The binder covers a patch on a poly(A) polymerase from Lachnospiraceae (the sequence may be a single domain), where the first residues of the chain lie beside a helix near its end. The surface mixes hydrophobic side chains with acidic ones. All structures here, and all changes in binding, come from computation rather than experiment.

Target sequence: MKLKDNLKGNIEIMEFLEAVKRCRGDVLFQTTEGDSLNLKSQLSEYIFLASALTNDIIQRGEIIIENPADLDYIEKFVD

The starting binder, a 113-residue nanobody: DVQLVESGGGLVQPGGSLRLSCAASESISSSYNMAWYRQGPGEQRELVAVIKTNGKAEYADSVKGRFTISRDNAKNMVYLLMSNLRPEDTAVYYCNRLEDSPWGQGTQVTVSS

The predicted pose of the binder on its target:
């Protein structure tokens, strides 16, 4: 079972990405266009951070938490 | 000191309904994500439903549309309403803080034709 959540609008991006690194499973960011970034990957983290500087992509995408127990690490960043 | 007591299980026919209850200490009333798990004979314990601190629920595909998780924070209760039960839903059901608390005894649900 995977959890699906939206990012909050006013999150500290670097704090969020550090929390993702603490997760035991994968955390995916899925855009409305169907693209998917594994935020535990360094390359995907960089792409996500660069895209977040425009601010629109964060509000248009969904977080997928592949290990439900990891919700405790990142719940303050998601709705 | 998180103590969880499951109840409401029983023997039902296929297509029947049951409501499971999870009574908890004061510490789970509003501050924690809560979940129901189940373990069938010879199987690993699997997550079936989650209710988040914001009140939103998520379900395993095998139970979507048949099970409803809810919580009553004033009573420190978590519920699982099970409808249209099938033989494969036969299991011991447990509530937990996303595996962050000791497991209770669980409550047996048996769906028998």

Residues are numbered sequentially along each chain, not by an antibody scheme. At the start, binder N33, K52 and L98 rest against target L71, and N33 hydrogen-bonds to target E75. Binder L47 covers target M1 and P68, while V50 covers M1 and L3. Binder K52 and E58 hydrogen-bond to the backbone of target K4, and both lie near target D5, with which K52 forms a salt bridge.

Each candidate is made from the best design so far, called the reference, and compared with it.

## Candidate 1

Problem: What does N33->R/D100->W, in CDR1 and CDR3, do to the starting design?

Solution: It is predicted to weaken binding. N33 touches target L71 and E75 in the reference, and D100 has no stable partner, but the candidate cannot be placed reliably on the target. Arginine might seem suited to an acidic helix, yet it may be too long for this spot. Neither edit is tested alone.

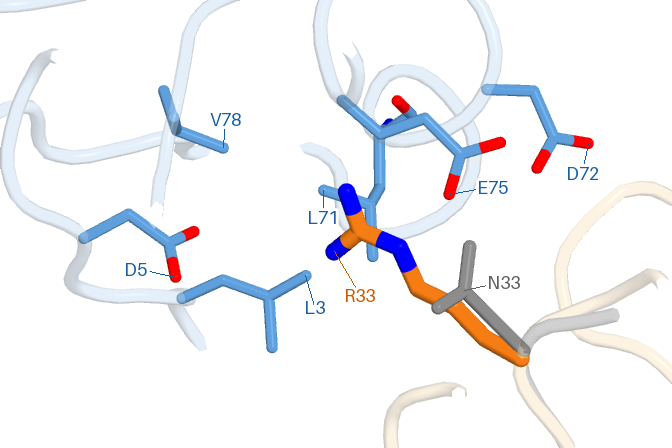
N33->R is overlaid on the reference pose near target L71, D72 and E75, with the old side chain gray, the new one orange and target residues blue. Only one of the repeated predictions is pictured each time, with dashes for its possible hydrogen bonds; the discussion ignores those that don't recur across predictions.

## Candidate 2

Problem: What if a further CDR3 edit is included, giving N33->R/E99->Y/D100->W?

Solution: This too scores below the starting design. E99, like D100, has no lasting contact to lose, and again no dependable pose emerges. The added tyrosine does not rescue the other two edits.

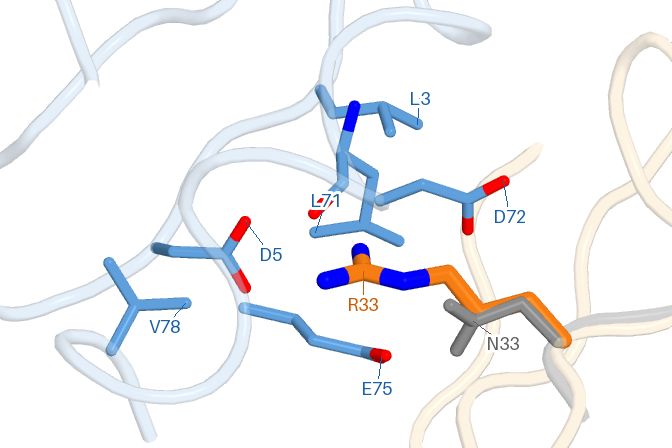
N33->R is superimposed on the reference pose beside target L71, D72 and E75.

## Candidate 3

Problem: How does K52->Y/L98->G/D100->W, spanning CDR2 and CDR3, compare?

Solution: It is expected to reduce affinity sharply. The edits remove the lysine that pairs with target D5 and the leucine that leans on target L71, and the binder's placement becomes uncertain. Changing both supports may be too much for this version of the interface, though the cause cannot be isolated.

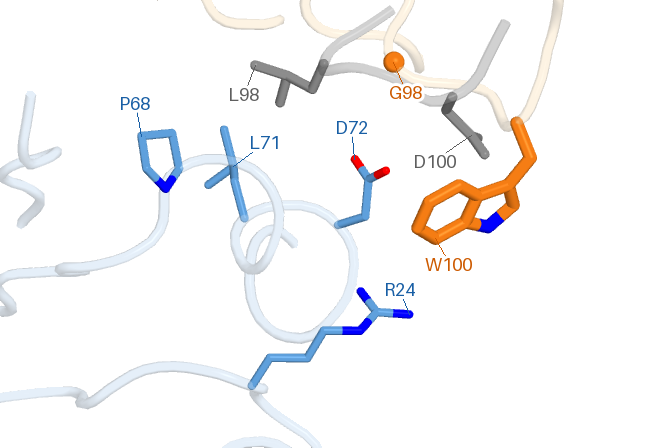
D100->W and L98->G are laid onto the reference pose with target R24, P68, L71 and D72.

## Candidate 4

Problem: S29->V/E58->Q/D100->K alters all three CDRs. What follows?

Solution: The candidate is predicted to strengthen binding and becomes the reference, with all three edits carried forward. Binder E58 holds a negative charge close to target D5. Neutral Q58 hydrogen-bonds to D5 instead, keeps the contacts with target L3 and the K4 backbone, and also packs against K4. K100 gains a salt bridge to target D72, while position 29 stays out of steady contact. A better match to the target's acidity probably explains the gain, but the credit cannot be divided.

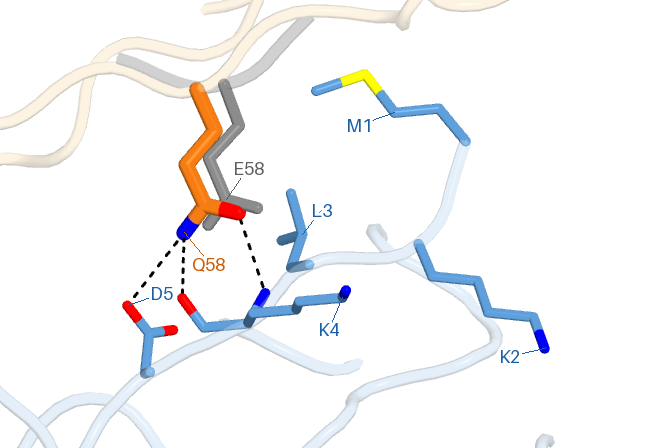
E58->Q is shown with target L3, K4 and D5.

## Candidate 5

Problem: Does N33->H/Q58->R, in CDR1 and CDR2, help or hurt?

Solution: It scores below the reference. N33 now hydrogen-bonds to both target D72 and E75, whereas histidine keeps E75 and the L71 packing but misses D72. R58 forms a salt bridge with target D5 but gives up the packing on K4. The new charge pair apparently does not make up for the fit of the two amides.

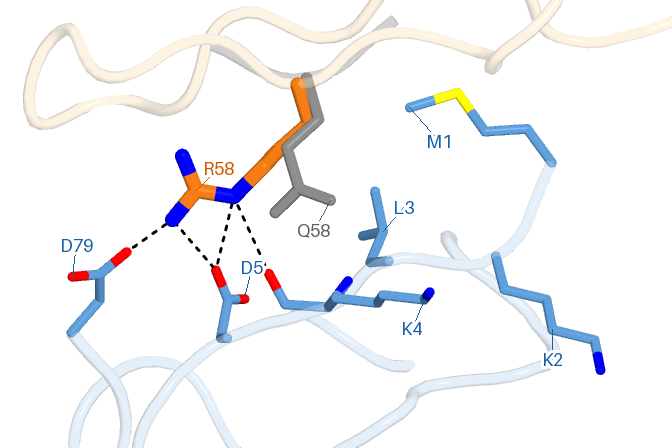
Q58->R appears beside target L3, K4, D5 and D79.

## Candidate 6

Problem: What is the effect of Y59->N in CDR2 together with L98->F in CDR3?

Solution: Y59->N/L98->F is expected to reduce affinity. Position 59 only grazes target M1 either way. F98 adds target A69 to the leucine's contacts with P68 and L71, and binder K56 gains bonds to target D5 and the K4 backbone. However, binder N33 loses target L71 and D72, and V50 loses L3. The larger ring may nudge the binder out of its seat.

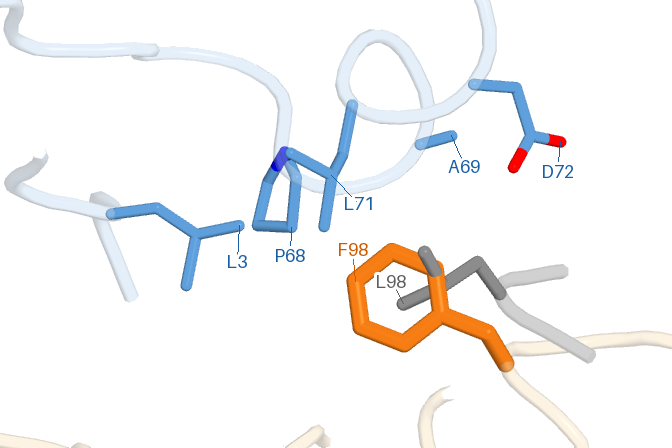
L98->F is drawn with target P68, A69, L71 and D72.

## Candidate 7

Problem: How does the CDR2 pair V50->N/K52->P fare?

Solution: Predicted binding weakens greatly, and the model finds no convincing pose. In the reference, V50 sits on target L3, while K52 reaches target D5, L71 and the D79 backbone. Asparagine is a polar partner for a leucine, and proline has neither lysine's charge nor its reach, so either edit could be responsible.

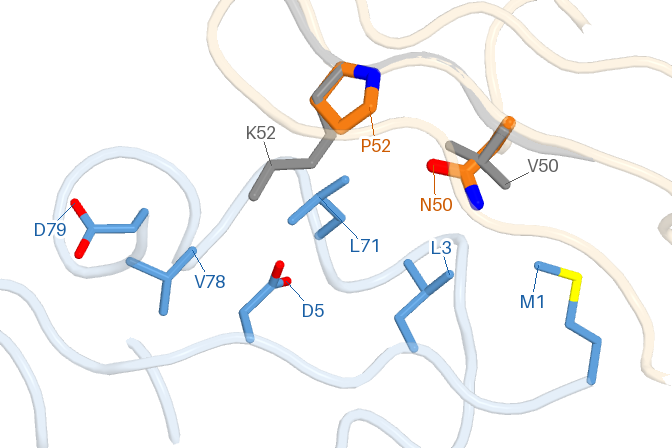
K52->P and V50->N are placed on the reference pose near target L3, D5, L71 and D79.

## Candidate 8

Problem: Where does Y59->D/L98->I stand against the reference?

Solution: It scores about level, and the reference stays. D59 brushes target M1 as the tyrosine does, and I98 keeps target P68 but not L71. Binder V50 gains target M1, while N33 loses its bond to D72, Q58 its bond to D5, and K52 its packing on L71. The contacts do not explain why these losses cost so little.

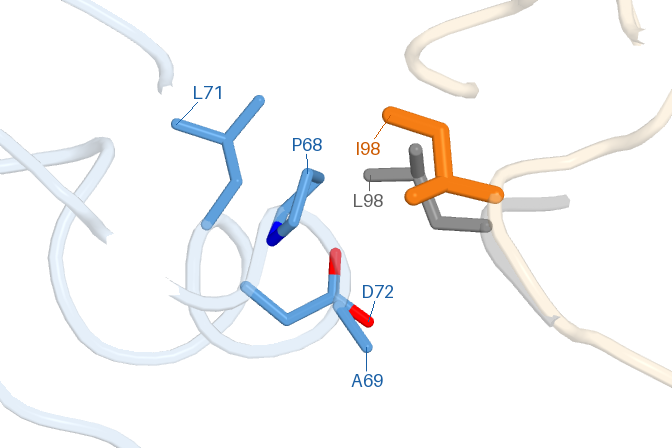
L98->I is shown beside target P68, A69 and L71.

## Candidate 9

Problem: What happens with Q58->G/L98->F, in CDR2 and CDR3?

Solution: A large drop in affinity is expected, and the pose is no longer reliable. Glycine removes the side chain that fits against target L3, K4 and D5, while phenylalanine replaces the leucine on P68 and L71. Since F98 allows a pose in candidate 6, suspicion falls mainly on the loss of Q58.

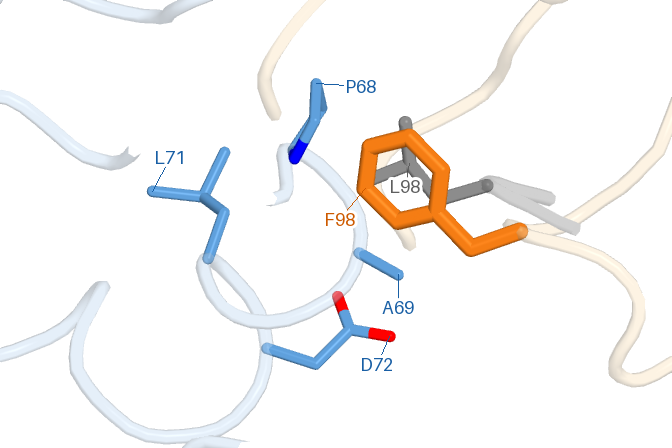
L98->F appears with target P68, A69, L71 and D72.

## Candidate 10

Problem: T53->G/N54->L changes two neighbors in CDR2. What is the result?

Solution: The pair is predicted to weaken binding. Binder T53 and N54 lightly touch target E75 and D79, respectively, and their replacements hold no stable contact. Binder K52 also loses target L71, and L98 loses P68. These small polar residues may suit the acidic edge of the site and help shape the loop.

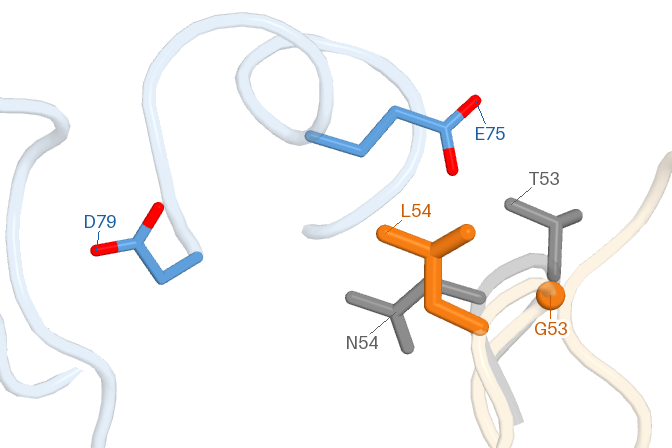
T53->G and N54->L are drawn with target E75 and D79.

## Candidate 11

Problem: How do the larger side chains of N33->M/Q58->Y compare with the amides?

Solution: The candidate scores below the reference. M33 lies against target L71 and E75 but lacks asparagine's hydrogen bonds to D72 and E75. Y58 contacts target M1, L3 and D5, still bonding to D5, but lets go of K4. Binder K56 picks up the K4 backbone and D5, while V50 loses target L3 and L98 loses P68. Extra bulk seems a poor trade for well-placed hydrogen bonds here.

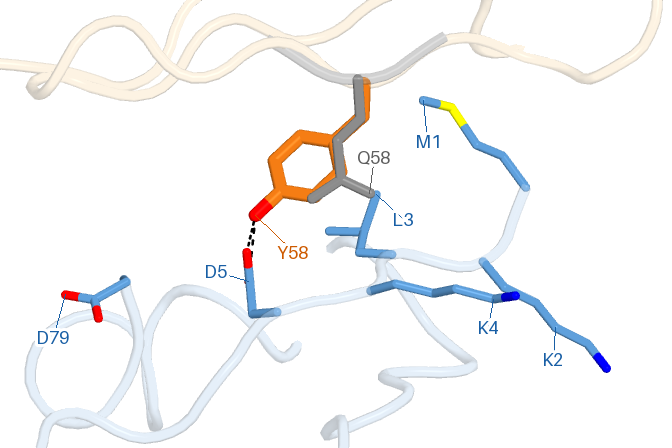
Q58->Y is shown among target M1, L3, K4 and D5.

## Candidate 12

Problem: What does replacing two lysines with aromatics, K52->Y/K100->W, do?

Solution: It is expected to enhance affinity, and both edits enter the new reference. Y52 hydrogen-bonds to target D5 and packs against D5 and L71. Binder K56 takes over the old lysine's salt bridge to D5 and its bond to the target D79 backbone. W100 gives up the salt bridge to target D72 without finding a steady partner. The contacts suggest that the gain comes from CDR2, where tyrosine supplies a ring and a hydroxyl while K56 supplies the charge.

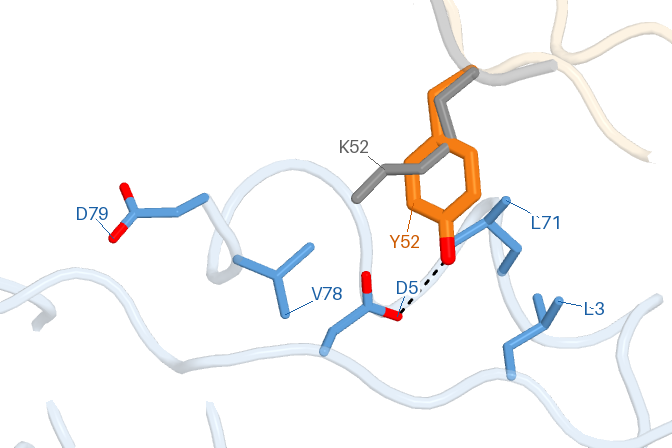
K52->Y is drawn with target D5, L71 and D79.

## Candidate 13

Problem: What comes of Y52->L/T53->I in CDR2?

Solution: The candidate falls far below the reference in predicted binding and has no trustworthy pose. In the reference, Y52 hydrogen-bonds to target D5, and T53 now packs against and hydrogen-bonds to target E75. Both replacements lack a hydroxyl, which plausibly leaves these carboxylates facing hydrocarbon.

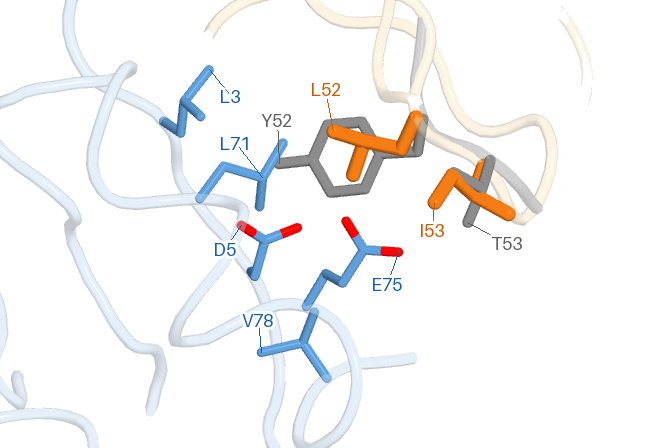
Y52->L and T53->I are overlaid on the reference pose near target D5, L71 and E75.

## Candidate 14

Problem: How does Y52->D/N54->L/L98->I, across CDR2 and CDR3, perform?

Solution: It is predicted to weaken binding severely. D52 loses the tyrosine's contacts and sets a negative charge beside target D5. L54 loses the light touch on target D79, and I98 trades target L71 for A69. Binder K56 shifts its backbone bond from target D79 to K4, and V50 gains M1. The other two edits appear in milder outcomes, so repulsion at position 52 is the likeliest main cause.

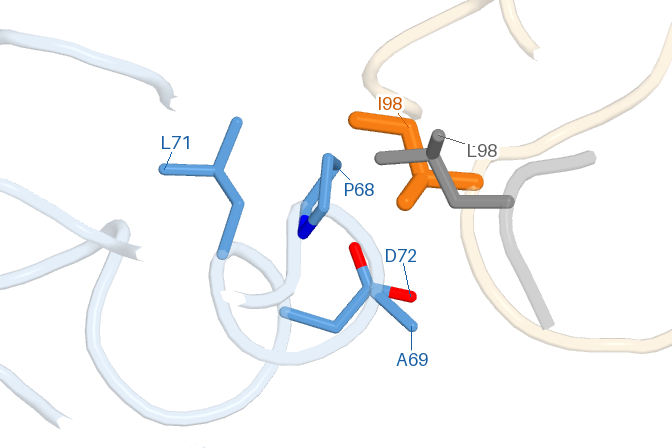
L98->I is shown with target P68, A69 and L71.

## Candidate 15

Problem: What is the effect of N33->T/Y52->P, in CDR1 and CDR2?

Solution: Expected affinity falls steeply. T33 keeps the hydrogen bond to target E75 but loses L71 and D72. P52 still touches target L71 but no longer engages D5. Both side chains seem too short to link the hydrophobic patch to the acids around it as the originals do.

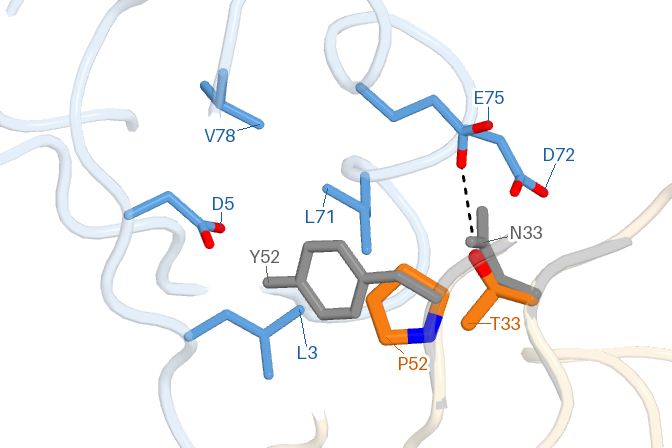
N33->T and Y52->P appear with target D5, L71, D72 and E75.

## Candidate 16

Problem: What does V50->I/K56->E/Y59->N, all in CDR2, produce?

Solution: It scores far below the reference, with no settled pose. V50 and Y59 touch the target only lightly in the reference, whereas K56 binds target D5 and the D79 backbone. Reversing its charge would replace a salt bridge with repulsion. That is the most plausible cause, although the accompanying edits may contribute.

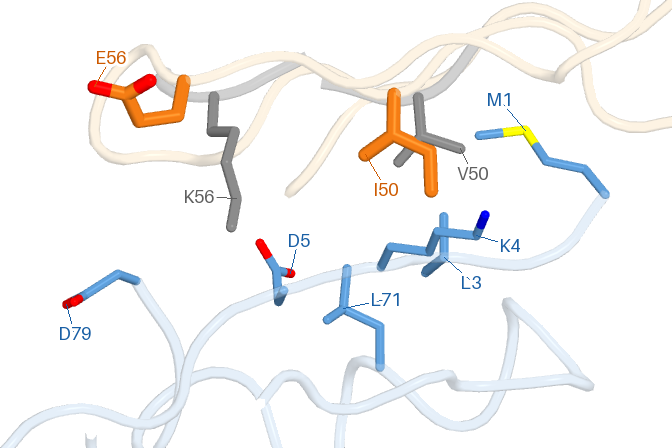
V50->I and K56->E are laid onto the reference pose near target L3, D5 and D79.

## Candidate 17

Problem: Y59->F/L98->G removes a hydroxyl in CDR2 and a side chain in CDR3. What follows?

Solution: The pair is predicted to strengthen binding and is carried forward. F59 still only skims target M1. G98 gives up target P68 and L71 and just brushes A69, but binder W100 now packs against target R24 and D72, and Y52 extends to E75. Glycine may give CDR3 the room or flexibility to seat the tryptophan.

Y52, G98 and W100 also occur together in candidate 3, which differs only at positions 29, 58 and 59. Their value therefore depends on context, perhaps chiefly on having glutamine rather than glutamate next to target D5.

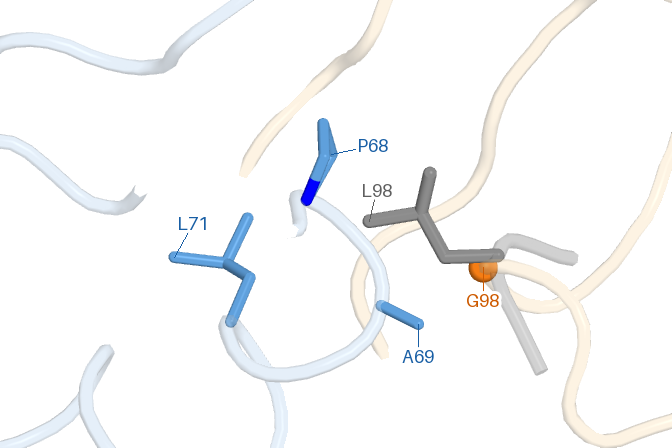
L98->G is drawn with target P68, A69 and L71.

## Candidate 18

Problem: How does Y52->W/T53->I in CDR2 compare with the reference?

Solution: It is expected to reduce affinity greatly, and its placement is uncertain. Y52 spans target D5, L71 and E75, while T53 bonds to E75 through both side chain and backbone. Tryptophan may be too large, and isoleucine lacks the hydroxyl. T53->I is shared with candidate 13, so it could account for both losses.

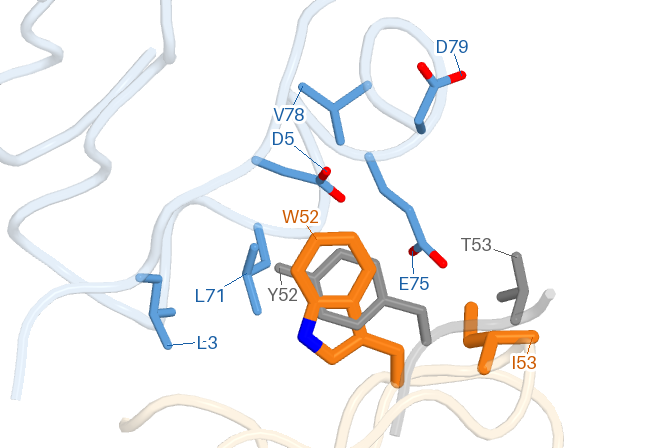
Y52->W and T53->I are superimposed on the reference pose near target D5, L71 and E75.

## What the target wants

The best design overall is candidate 17, which carries S29->V/K52->Y/E58->Q/Y59->F/L98->G/D100->W. It scores far above the start, and its predicted interface is confident.

Final sequence: DVQLVESGGGLVQPGGSLRLSCAASESIVSSYNMAWYRQGPGEQRELVAVIYTNGKAQFADSVKGRFTISRDNAKNMVYLLMSNLRPEDTAVYYCNRGEWSPWGQGTQVTVSS

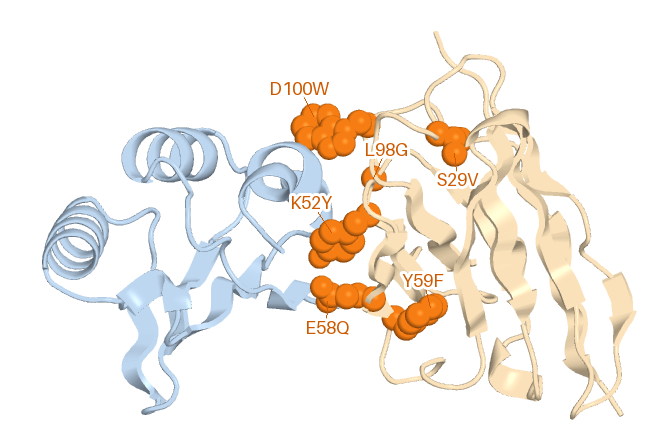
The whole final complex is shown with the target pale blue, the binder pale orange and the side chains that differ from the start as orange spheres.

The predictions favor a CDR2 that surrounds target D5 with complementary partners: tyrosine at 52, which also covers target L71 and E75, lysine at 56 for the salt bridge, and glutamine at 58, which also holds target L3 and the K4 backbone.

Along the helix, they favor compact polar side chains, with binder N33 against target L71 and D72, and T53 bonded to E75. Framework L47 provides hydrophobic cover for target M1 and P68. In CDR3, glycine at 98 goes with tryptophan at 100, which lies across target R24, A69, D72 and Y73, while binder R97 pairs with D72 and E99 touches A69. Positions 29 and 59 contribute little direct contact.

The predictions disfavor acidic residues at binder 52, 56 and 58, proline at 52, bulkier residues at 33, and loss of the hydroxyl at 53 or the amide at 58. These preferences are inferred from combined edits, and each may depend on its neighbors.